# Edits to an antibody Fv directed at a DUF4911 domain-containing protein

The starting design is a 240-residue antibody Fv modelled against a DUF4911 domain-containing protein from the Terrabacteria group, possibly just one domain of it. All structures and effects on binding are computational predictions, not measurements.

Target: MTTILGIKLFERVTTAADFQKILSEYGCFIKTRIGLHSVSDGICAPNGIVLIEFIGNDETLAEFEKALNSLGKIEIQKMTFK

Starting design: VH: QVQLQESGPGLVKPSETLSLTCTVSGGSISDTDSAWGWIRQPPGKGLEWIGSIYSLKRTIYNPSLKSRVTISVDTSKNQFSLKMNSMTAADTAVYYCARQDHPLEEEQYERSGPQFQYWGQGTLVTVSS VL: QSALTQPPSVSGAPGQRVAISCTGSSANTDISNGIHWYQQLPRTAPKLLIYGDNKRASGVPDRFSGSQSGTSASLVITGLQPEDEADYFCQSFDVNKVDQVFGTGTKVTVL

Backbone model:
């Protein structure tokens, strides 16, 4: 089972360190990470989107989502392929 | 360059708890991009992963050992430790600590997966009365 | 059961080619999440040799190569040298069992 998570960070600058810490905690289950950032006129946007290819089981995925949701100001969208 | 050194008793009595410490030098255990793990090898046999700690927080243990293993970190001493309860003769082995690398790189579809790049020299632990 | 199986031993004369197989279960992602190879010289700690199926660790000669196809991985040593006599282990992460799995090990003998 492969799950693609789209993760939107609404306050990217203030939450980036805690977000990265969670990714590192689940690093064994993350096969691919792709950052999609909106940058306007040399100014870093306050939000961003990260795509995660997650290869963990349903229990591990639920734990990962719970950790991400604890950040607040975050949106998660998922696609699951069996 | 990162170096790891195991320390602890070489002899443990049956039913007692093994306690080992790994001291890290040439780098910081607080580097959250690495994981820190324990692997053992019974004399003349293969390697068995015991467990690892990720981001100084998330522990993952070998399912067959999980009920009796605890891994912890002391950042002030740049060390991580293994406790294994209820030792038996079957637990006699060389115990290694290791740093596990799993770098997260943006824009990659193929990752190397978790690998053990740095190992301590190992310490023999014998379980005997 | 989700063990990675390797031949117990392989041998070759100096200069020859030897290959070591590593076979895992096809029912999970334990082999598709990257296969790593370790060399263990007598009475020493293992040393990372190949990571991510086919990438050589720093300082590893190019006569060592790795590959993965389907449920099997292979380590190949060309131009076999006396110093290559060692035990070799494959390793992967089984995402379903949440387990770091080492192969059964292969002793390489240089004749």
């Amino acid at each position: 089972m492969t799950t693609i998570l789209g993760i939107k960070l609404f306050e990217r600058v203030t939450t980036a360190a805690d977000f990265q810490k969670i990714l590192s905690e689940y690093g064994c289950f993350i096969k691919t990470r792709i950052g999609l950032h909106s940058v306007s006129d040399g100014i870093c946007a306050p939000n961003g989107i990260v795509l995660i290819e997650f290869i963990g089981n349903d229990e591990t995925l639920a734990e990962f989502e719970k950790a991400l949701n604890s950040l607040g100001k975050i949106e998660i969208q998922k696609m699951t392929f069996k | 360059q990162v170096q790891l050194q195991e320390s602890g008793p070489g002899l443990v009595k049956p039913s007692e708890t093994l306690s080992l410490t790994c001291t890290v030098s040439g780098g910081s255990i607080s580097d959250t991009d690495s994981a820190w793990g324990w692997i053992r090898q019974p004399p003349g046999k293969g390697l068995e992963w015991i467990g690892s700690i990720y981001s100084l927080k998330r522990t993952i243990y070998n399912p067959s050992l999980k009920s009796r293993v605890t891994i912890s970190v002391d950042t002030s001493k740049n060390q991580f430790s293994l406790k294994m309860n209820s030792m038996t003769a079957a637990d006699t082995a060389v115990y290694y600590c290791a740093r596990q690398d799993h770098p997260l790189e943006e824009e990659q579809y193929e990752r190397s997966g978790p690998q053990f790049q740095y190992w301590g020299q190992g310490t023999l632990v014998t379980v005997s009365s | 059961q989700s063990a990675l199986t390797q031949p117990p031993s392989v041998s070759g004369a100096p200069g020859q080619r030897v290959a070591i197989s590593c076979t895992g279960s096809s029912a999970n992602t334990d082999i598709s999440n990257g296969i790593h190879w370790y060399q263990q010289l007598p009475r020493t700690a293992p040393k990372l040799l190949i990571y991510g199926d086919n990438k050589r660790a720093s300082g590893v000669p190019d006569r060592f190569s790795g590959s993965q196809s389907g449920t099997s991985a292979s380590l190949v040593i060309t131009g076999l040298q006396p110093e290559d006599e060692a035990d070799y282990f494959c390793q992967s992460f089984d995402v379903n069992k949440v387990d770091q799995v080492f192969g059964t090990g292969t002793k390489v003998t240089v004749l």

Numbering is sequential along each chain. Antibody residues are marked VH or VL, and unmarked residues belong to the target.

The Fv sits over a helical stretch and the strand that follows. CDR-H1 and CDR-H2 meet Ser24, Glu25 and their neighbours, while CDR-H3 reaches from Leu23 and Gly27 to strand residues Lys31 through Arg33. CDR-L3 rests against Cys28, Phe29 and Ile55. Each mutant is made from, and compared with, the best design so far, called the working design.

## Mutant 1

With VH Ser55→Asn and VL Phe93→His, the binder is predicted to underperform the working design. VH Ser55 lies against Ser24 and Glu25, and VL Phe93 against Cys28 and Phe29, but the mutant cannot be placed reliably. Asparagine may crowd the helix, or polar histidine may suit the hydrophobic patch poorly.

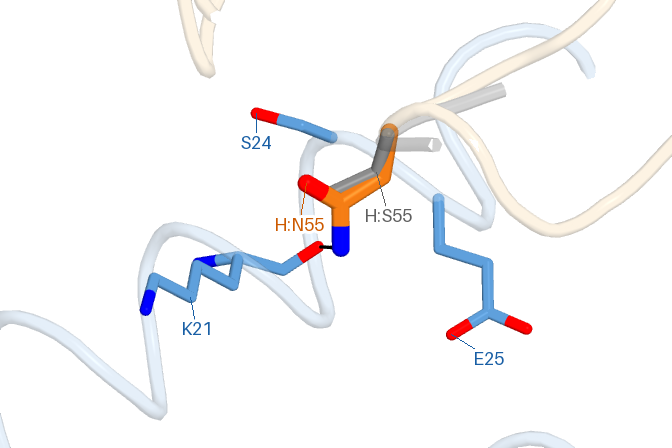
VH Ser55→Asn near Lys21, Ser24 and Glu25, with the old side chain gray, the new one orange and target residues blue. Each close-up shows one of several predicted models, with close polar atoms joined by dashes; the text goes by what most predictions agree on, which may be fewer bonds.

## Mutant 2

For VH Glu107→Ile with VH Tyr109→Ser, predicted binding is on a par with the working design. The backbone hydrogen bond from VH position 107 to Arg33 gives way to a faint touch, and VH position 109 loses its marginal contact with Thr32 and Glu53. In possible compensation, VH Leu104 packs against Arg33 and VL Asn96 gains a backbone hydrogen bond to Asn57.

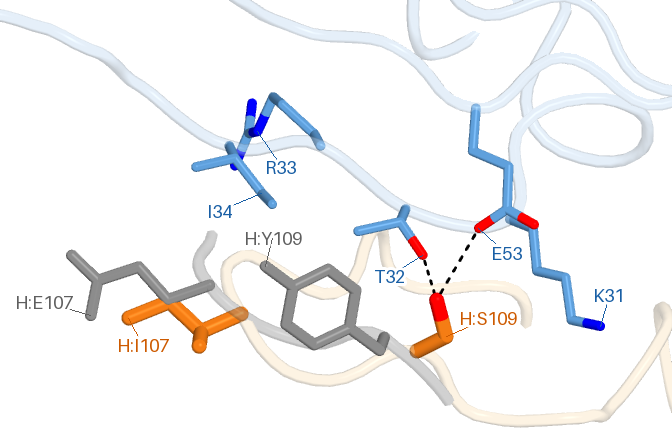
VH Glu107→Ile and VH Tyr109→Ser beside Lys31 through Ile34 and Glu53.

## Mutant 3

VH Arg58→Lys with VH Leu104→Ile seems not to matter for predicted binding. Lysine preserves the packing against Glu25 and Tyr26 and the salt bridge to Glu63. VH Leu104 contacts Leu23 and Ile30, whereas isoleucine only grazes Arg33, so that hydrophobic contact appears dispensable here.

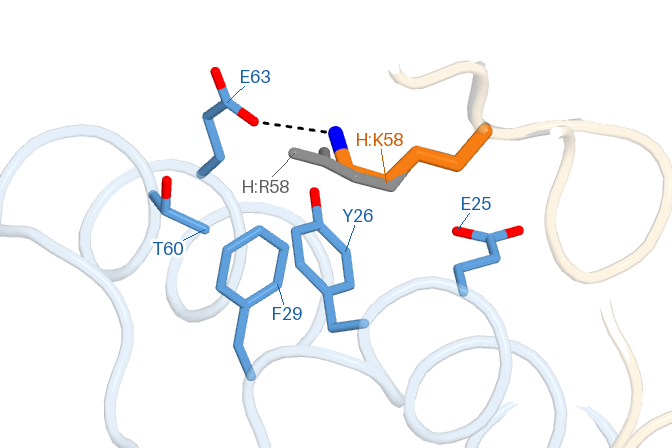
VH Arg58→Lys with Glu25, Tyr26, Phe29, Thr60 and Glu63.

## Mutant 4

Carrying VH Arg58→Lys alone, the binder is expected to perform like the working design. Lysine again reproduces the arginine's contacts, suggesting that either long, positive side chain suits this acidic site. New backbone hydrogen bonds, from VH Arg111 to Lys31 and VL Asn96 to Asn57, bring no evident advantage.

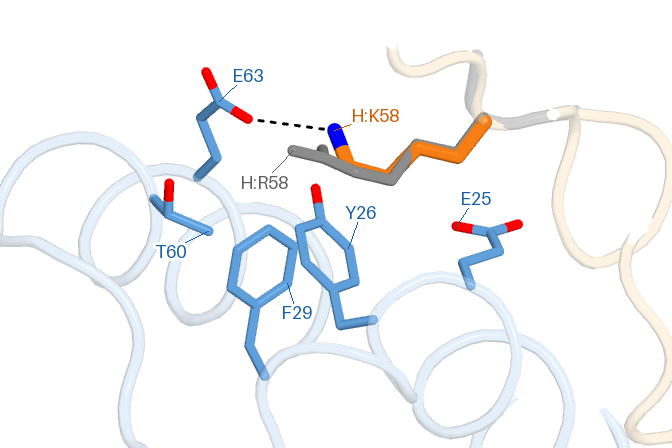
The single edit VH Arg58→Lys among Glu25, Tyr26, Phe29, Thr60 and Glu63.

## Mutant 5

VH Tyr109→Leu with VL Phe93→His gives a loss in computed binding, and the pose becomes uncertain. VH Tyr109 only brushes Thr32 and Glu53, and its replacement is tolerated in mutant 2. Suspicion therefore falls on the histidine shared with mutant 1, which replaces a nonpolar ring against Cys28 and Phe29, although that edit is never tested alone.

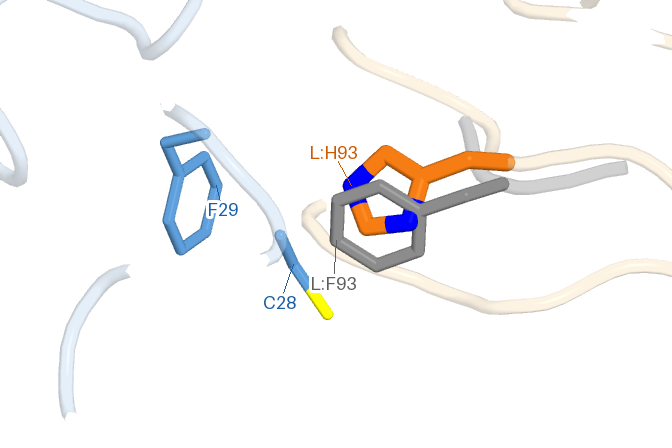
VL Phe93→His near Cys28 and Phe29, with the mutant laid onto the earlier design's pose.

## Mutant 6

VL Val95→Gly with VL Asn96→Ser appears neutral for predicted binding. The valine's packing against Ile55 disappears, but both new residues form backbone hydrogen bonds with Asn57, which VL Asn96 only skims. The loop may be trading hydrophobic contact for polar contact of similar value.

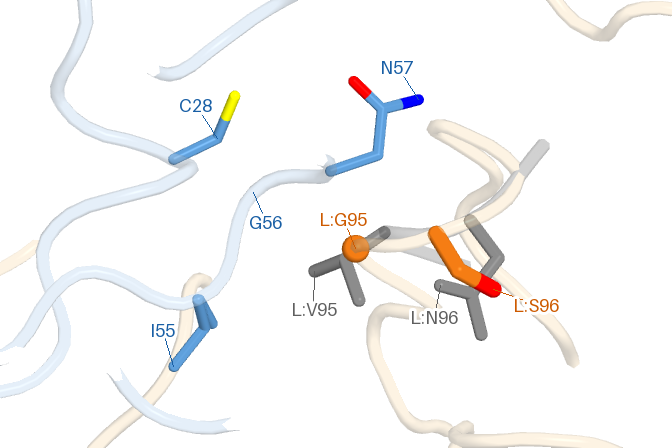
VL Val95→Gly and VL Asn96→Ser with Cys28, Ile55, Gly56 and Asn57.

## Mutant 7

With VH Thr32→Asp and VH Arg58→Tyr, the binder is modelled as weaker than the working design, and its placement is unclear. VH Thr32 makes a backbone hydrogen bond to Ser24, and VH Arg58 pairs with Glu63. Adding a negative charge while removing a positive one plausibly disfavors a surface bearing Glu25 and Glu63, but the two edits cannot be separated.

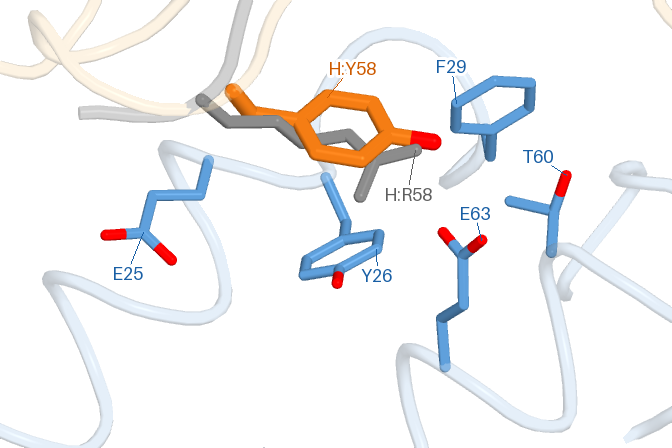
VH Arg58→Tyr with Glu25, Tyr26, Phe29, Thr60 and Glu63.

## Mutant 8

For VH Ser55→Gly, the result is a predicted gain over the working design. Serine presses against Ser24 and Glu25, while glycine hardly meets them. VL Ser32 gains a backbone hydrogen bond to Lys31, but packing is lost between VH Leu104 and Ile30 and between VH Arg111 and Lys31. These contacts do not readily explain the gain; glycine may relieve crowding or ease the loop's turn. The edit is carried forward.

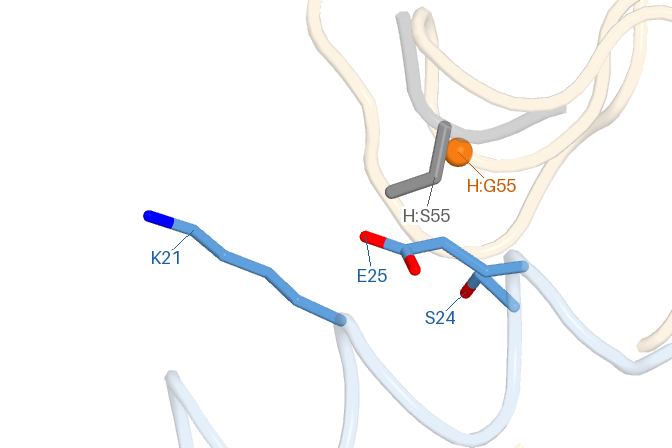
VH Ser55→Gly near Lys21, Ser24 and Glu25.

## Mutant 9

VH Arg111→Ser with VL Ile31→Phe seems to help predicted binding greatly. The arginine makes only glancing contact with Lys31 and Thr32, whereas serine packs against Lys31 and bonds to it backbone to backbone. VH Leu104 regains Ile30 and adds a backbone hydrogen bond to Arg33.

A small, neutral residue may let CDR-H3 settle along this positively charged strand. VL position 31 has no stable target contact before or after, though an indirect contribution remains possible. Both edits enter the working design.

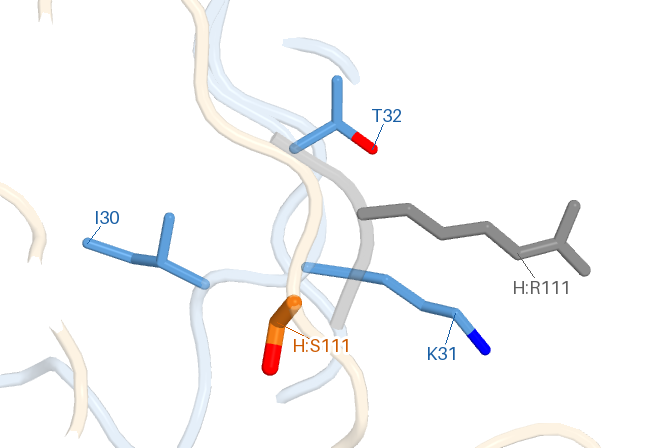
VH Arg111→Ser beside Ile30, Lys31 and Thr32.

## Mutant 10

With VH Tyr54→Asp and VL Asn96→Ser, the binder is predicted to fall far below the working design, and no dependable pose emerges. VH Tyr54 covers Glu25 and Cys28, and VL Asn96 by now has a backbone hydrogen bond to Asn57. Since the serine is tolerated in mutant 6, the likelier cause is exchanging an aromatic ring for a short acid beside Glu25.

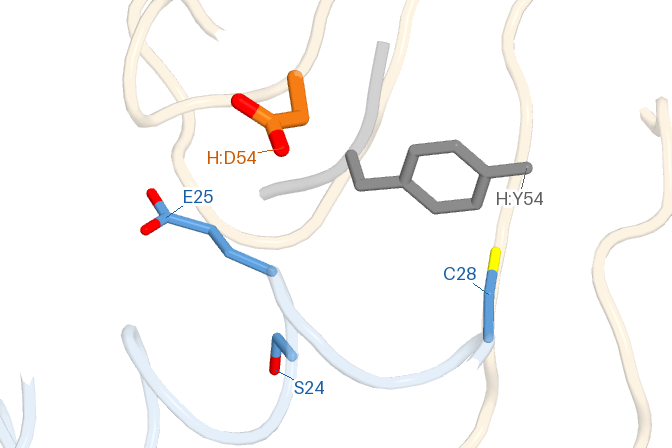
VH Tyr54→Asp near Ser24, Glu25 and Cys28.

## Mutant 11

VH Tyr54→Asn with VH Tyr109→His gives a large loss in computed binding, again with an unresolved pose. Asparagine is uncharged, so loss of the ring over Glu25 and Cys28 is a better common explanation than repulsion. However, VH Tyr109 now shares a backbone hydrogen bond with Arg33, and its replacement could also contribute.

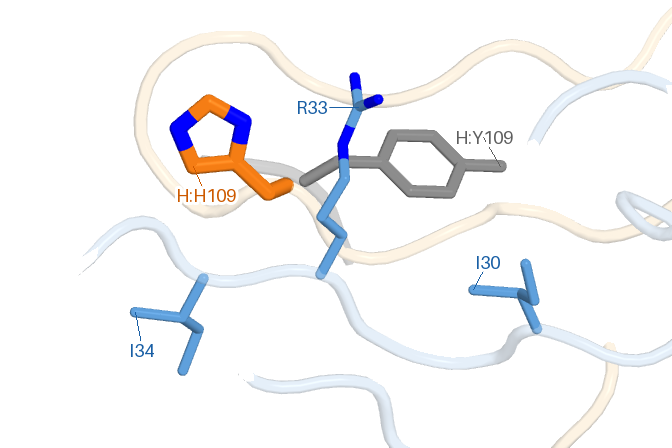
VH Tyr109→His beside Ile30, Arg33 and Ile34.

## Mutant 12

VL Val95→Arg seems to hurt predicted binding severely. Arginine still packs against Ile55, as valine does, so the contacts alone do not account for the drop. Given that glycine is accommodated in mutant 6, bulk or charge beside this hydrophobic residue is the probable problem.

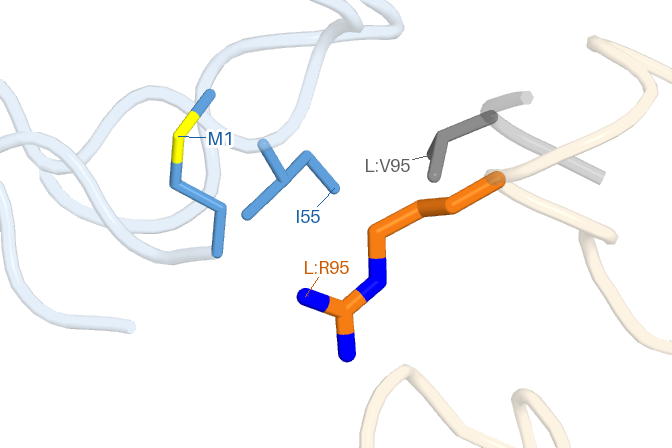
VL Val95→Arg with Met1 and Ile55.

## Mutant 13

Bearing VH Arg58→Asn and VH Glu105→Gly, the binder is expected to underperform the working design. Asparagine keeps contact with Glu25 and hydrogen-bonds to its backbone, but loses Tyr26 and the Glu63 salt bridge. VH position 105 stays at the fringe of Gln20 and Arg33, and VH Tyr54 adds contact with Gly27. The missing charge pair is the likelier cause, consistent with mutants 4 and 7, though glycine could also loosen CDR-H3.

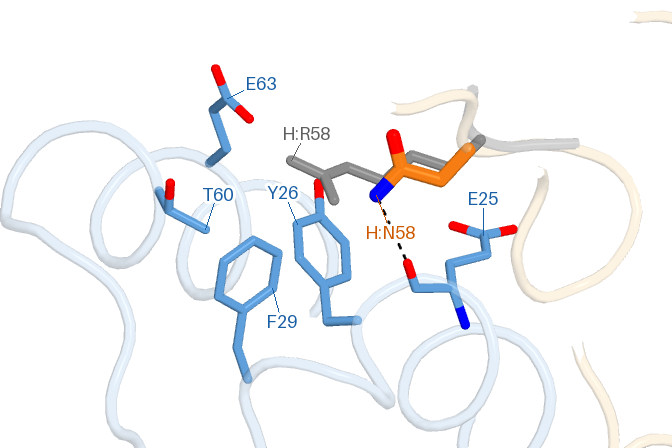
VH Arg58→Asn with Glu25, Tyr26, Phe29, Thr60 and Glu63.

## Mutant 14

For VH Tyr54→Gly with VL Phe93→Tyr, the result is a steep predicted loss, with no trustworthy pose. Both original rings lie against Cys28, with VH Tyr54 also covering Glu25 and VL Phe93 also meeting Phe29. Glycine removes one ring, echoing mutants 10 and 11, while tyrosine adds a polar hydroxyl to the other. Either or both may be responsible.

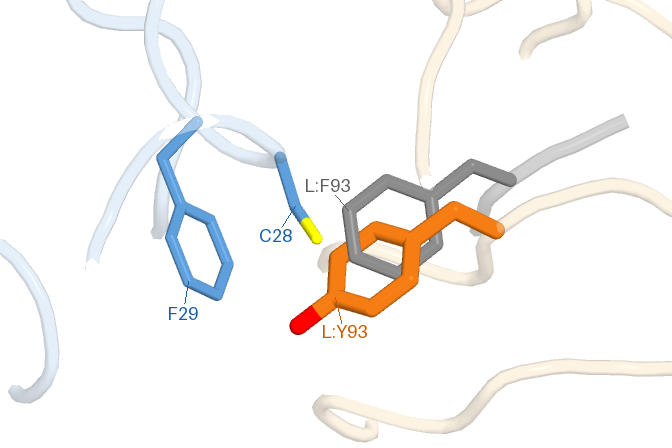
VL Phe93→Tyr near Cys28 and Phe29.

## Mutant 15

VH Thr32→Ile with VL Val98→Pro seems to help predicted binding. The threonine has by now lost steady contact with the target; isoleucine restores the backbone hydrogen bond to Ser24 and packs against Gln20 and Lys21, presumably along their aliphatic portions. Proline keeps the valine's contact with Phe29 and may stiffen CDR-L3. VH His102 also gains contact with Cys28, and VH Glu105 with Gln20. Neither edit is isolated, and both are retained.

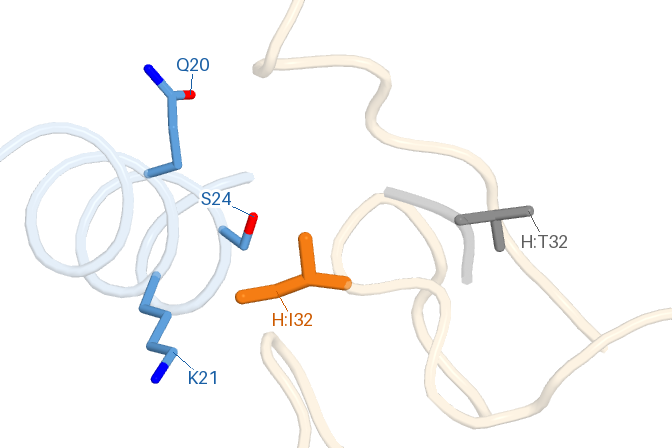
VH Thr32→Ile with Gln20, Lys21 and Ser24, the old binder laid onto the new pose.

## Mutant 16

With VH His102→Phe and VH Gln108→Ile, the binder is predicted to match the working design. Phenylalanine extends the histidine's Cys28 contact to Gly27, while VH position 108 remains peripheral to Arg33. VH Tyr109 gains packing against Arg33, but the VH Glu107 salt bridge to Arg12 and one hydrogen bond from VH Ser111 to Lys31 disappear. These changes may cancel, and the edits are not kept.

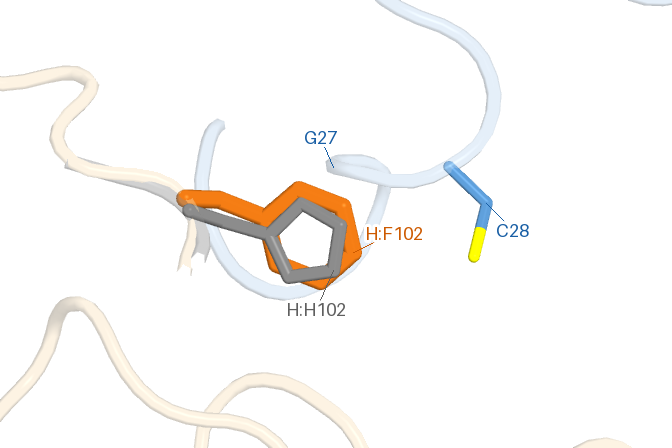
VH His102→Phe beside Gly27 and Cys28.

## Final design

The best design overall is mutant 15, which combines VH Thr32→Ile, VH Ser55→Gly, VH Arg111→Ser, VL Ile31→Phe and VL Val98→Pro. Its interface is modelled with confidence, and its predicted binding is far better than that of the starting design.

Final sequence: VH: QVQLQESGPGLVKPSETLSLTCTVSGGSISDIDSAWGWIRQPPGKGLEWIGSIYGLKRTIYNPSLKSRVTISVDTSKNQFSLKMNSMTAADTAVYYCARQDHPLEEEQYESSGPQFQYWGQGTLVTVSS VL: QSALTQPPSVSGAPGQRVAISCTGSSANTDFSNGIHWYQQLPRTAPKLLIYGDNKRASGVPDRFSGSQSGTSASLVITGLQPEDEADYFCQSFDVNKPDQVFGTGTKVTVL

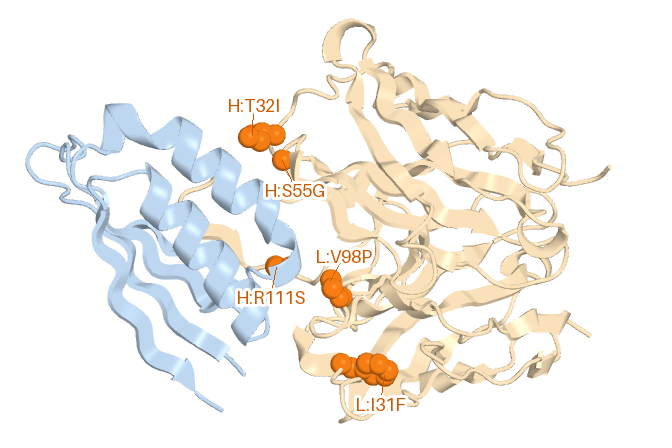
The whole final complex, with the target pale blue, the binder pale orange and side chains that differ from the start as orange spheres.

## What the target favors

On the helical stretch, the predictions favor aromatic cover for Cys28 and its neighbours, supplied by VH Tyr54 and VL Phe93, with VH Ile60 and VL Pro98 adding nonpolar contact to Phe29. They favor arginine or lysine at VH position 58 opposite Glu63, glycine at VH position 55, and probably a hydrophobic side chain at VH position 32 against Gln20 and Lys21.

Along the strand, they favor backbone hydrogen bonding from CDR-H3 to Lys31, Arg33 and Gly35, apparently helped by a small residue at VH position 111. VH Glu107 also pairs with Arg12 and meets His37, though added benefit from these contacts is not established.

The clearest thing to avoid is arginine at VL position 95, where a compact residue suits Ile55. Paired edits also argue, less directly, against removing the VH Tyr54 ring, making VL Phe93 more polar, or giving up the positive charge that faces Glu63.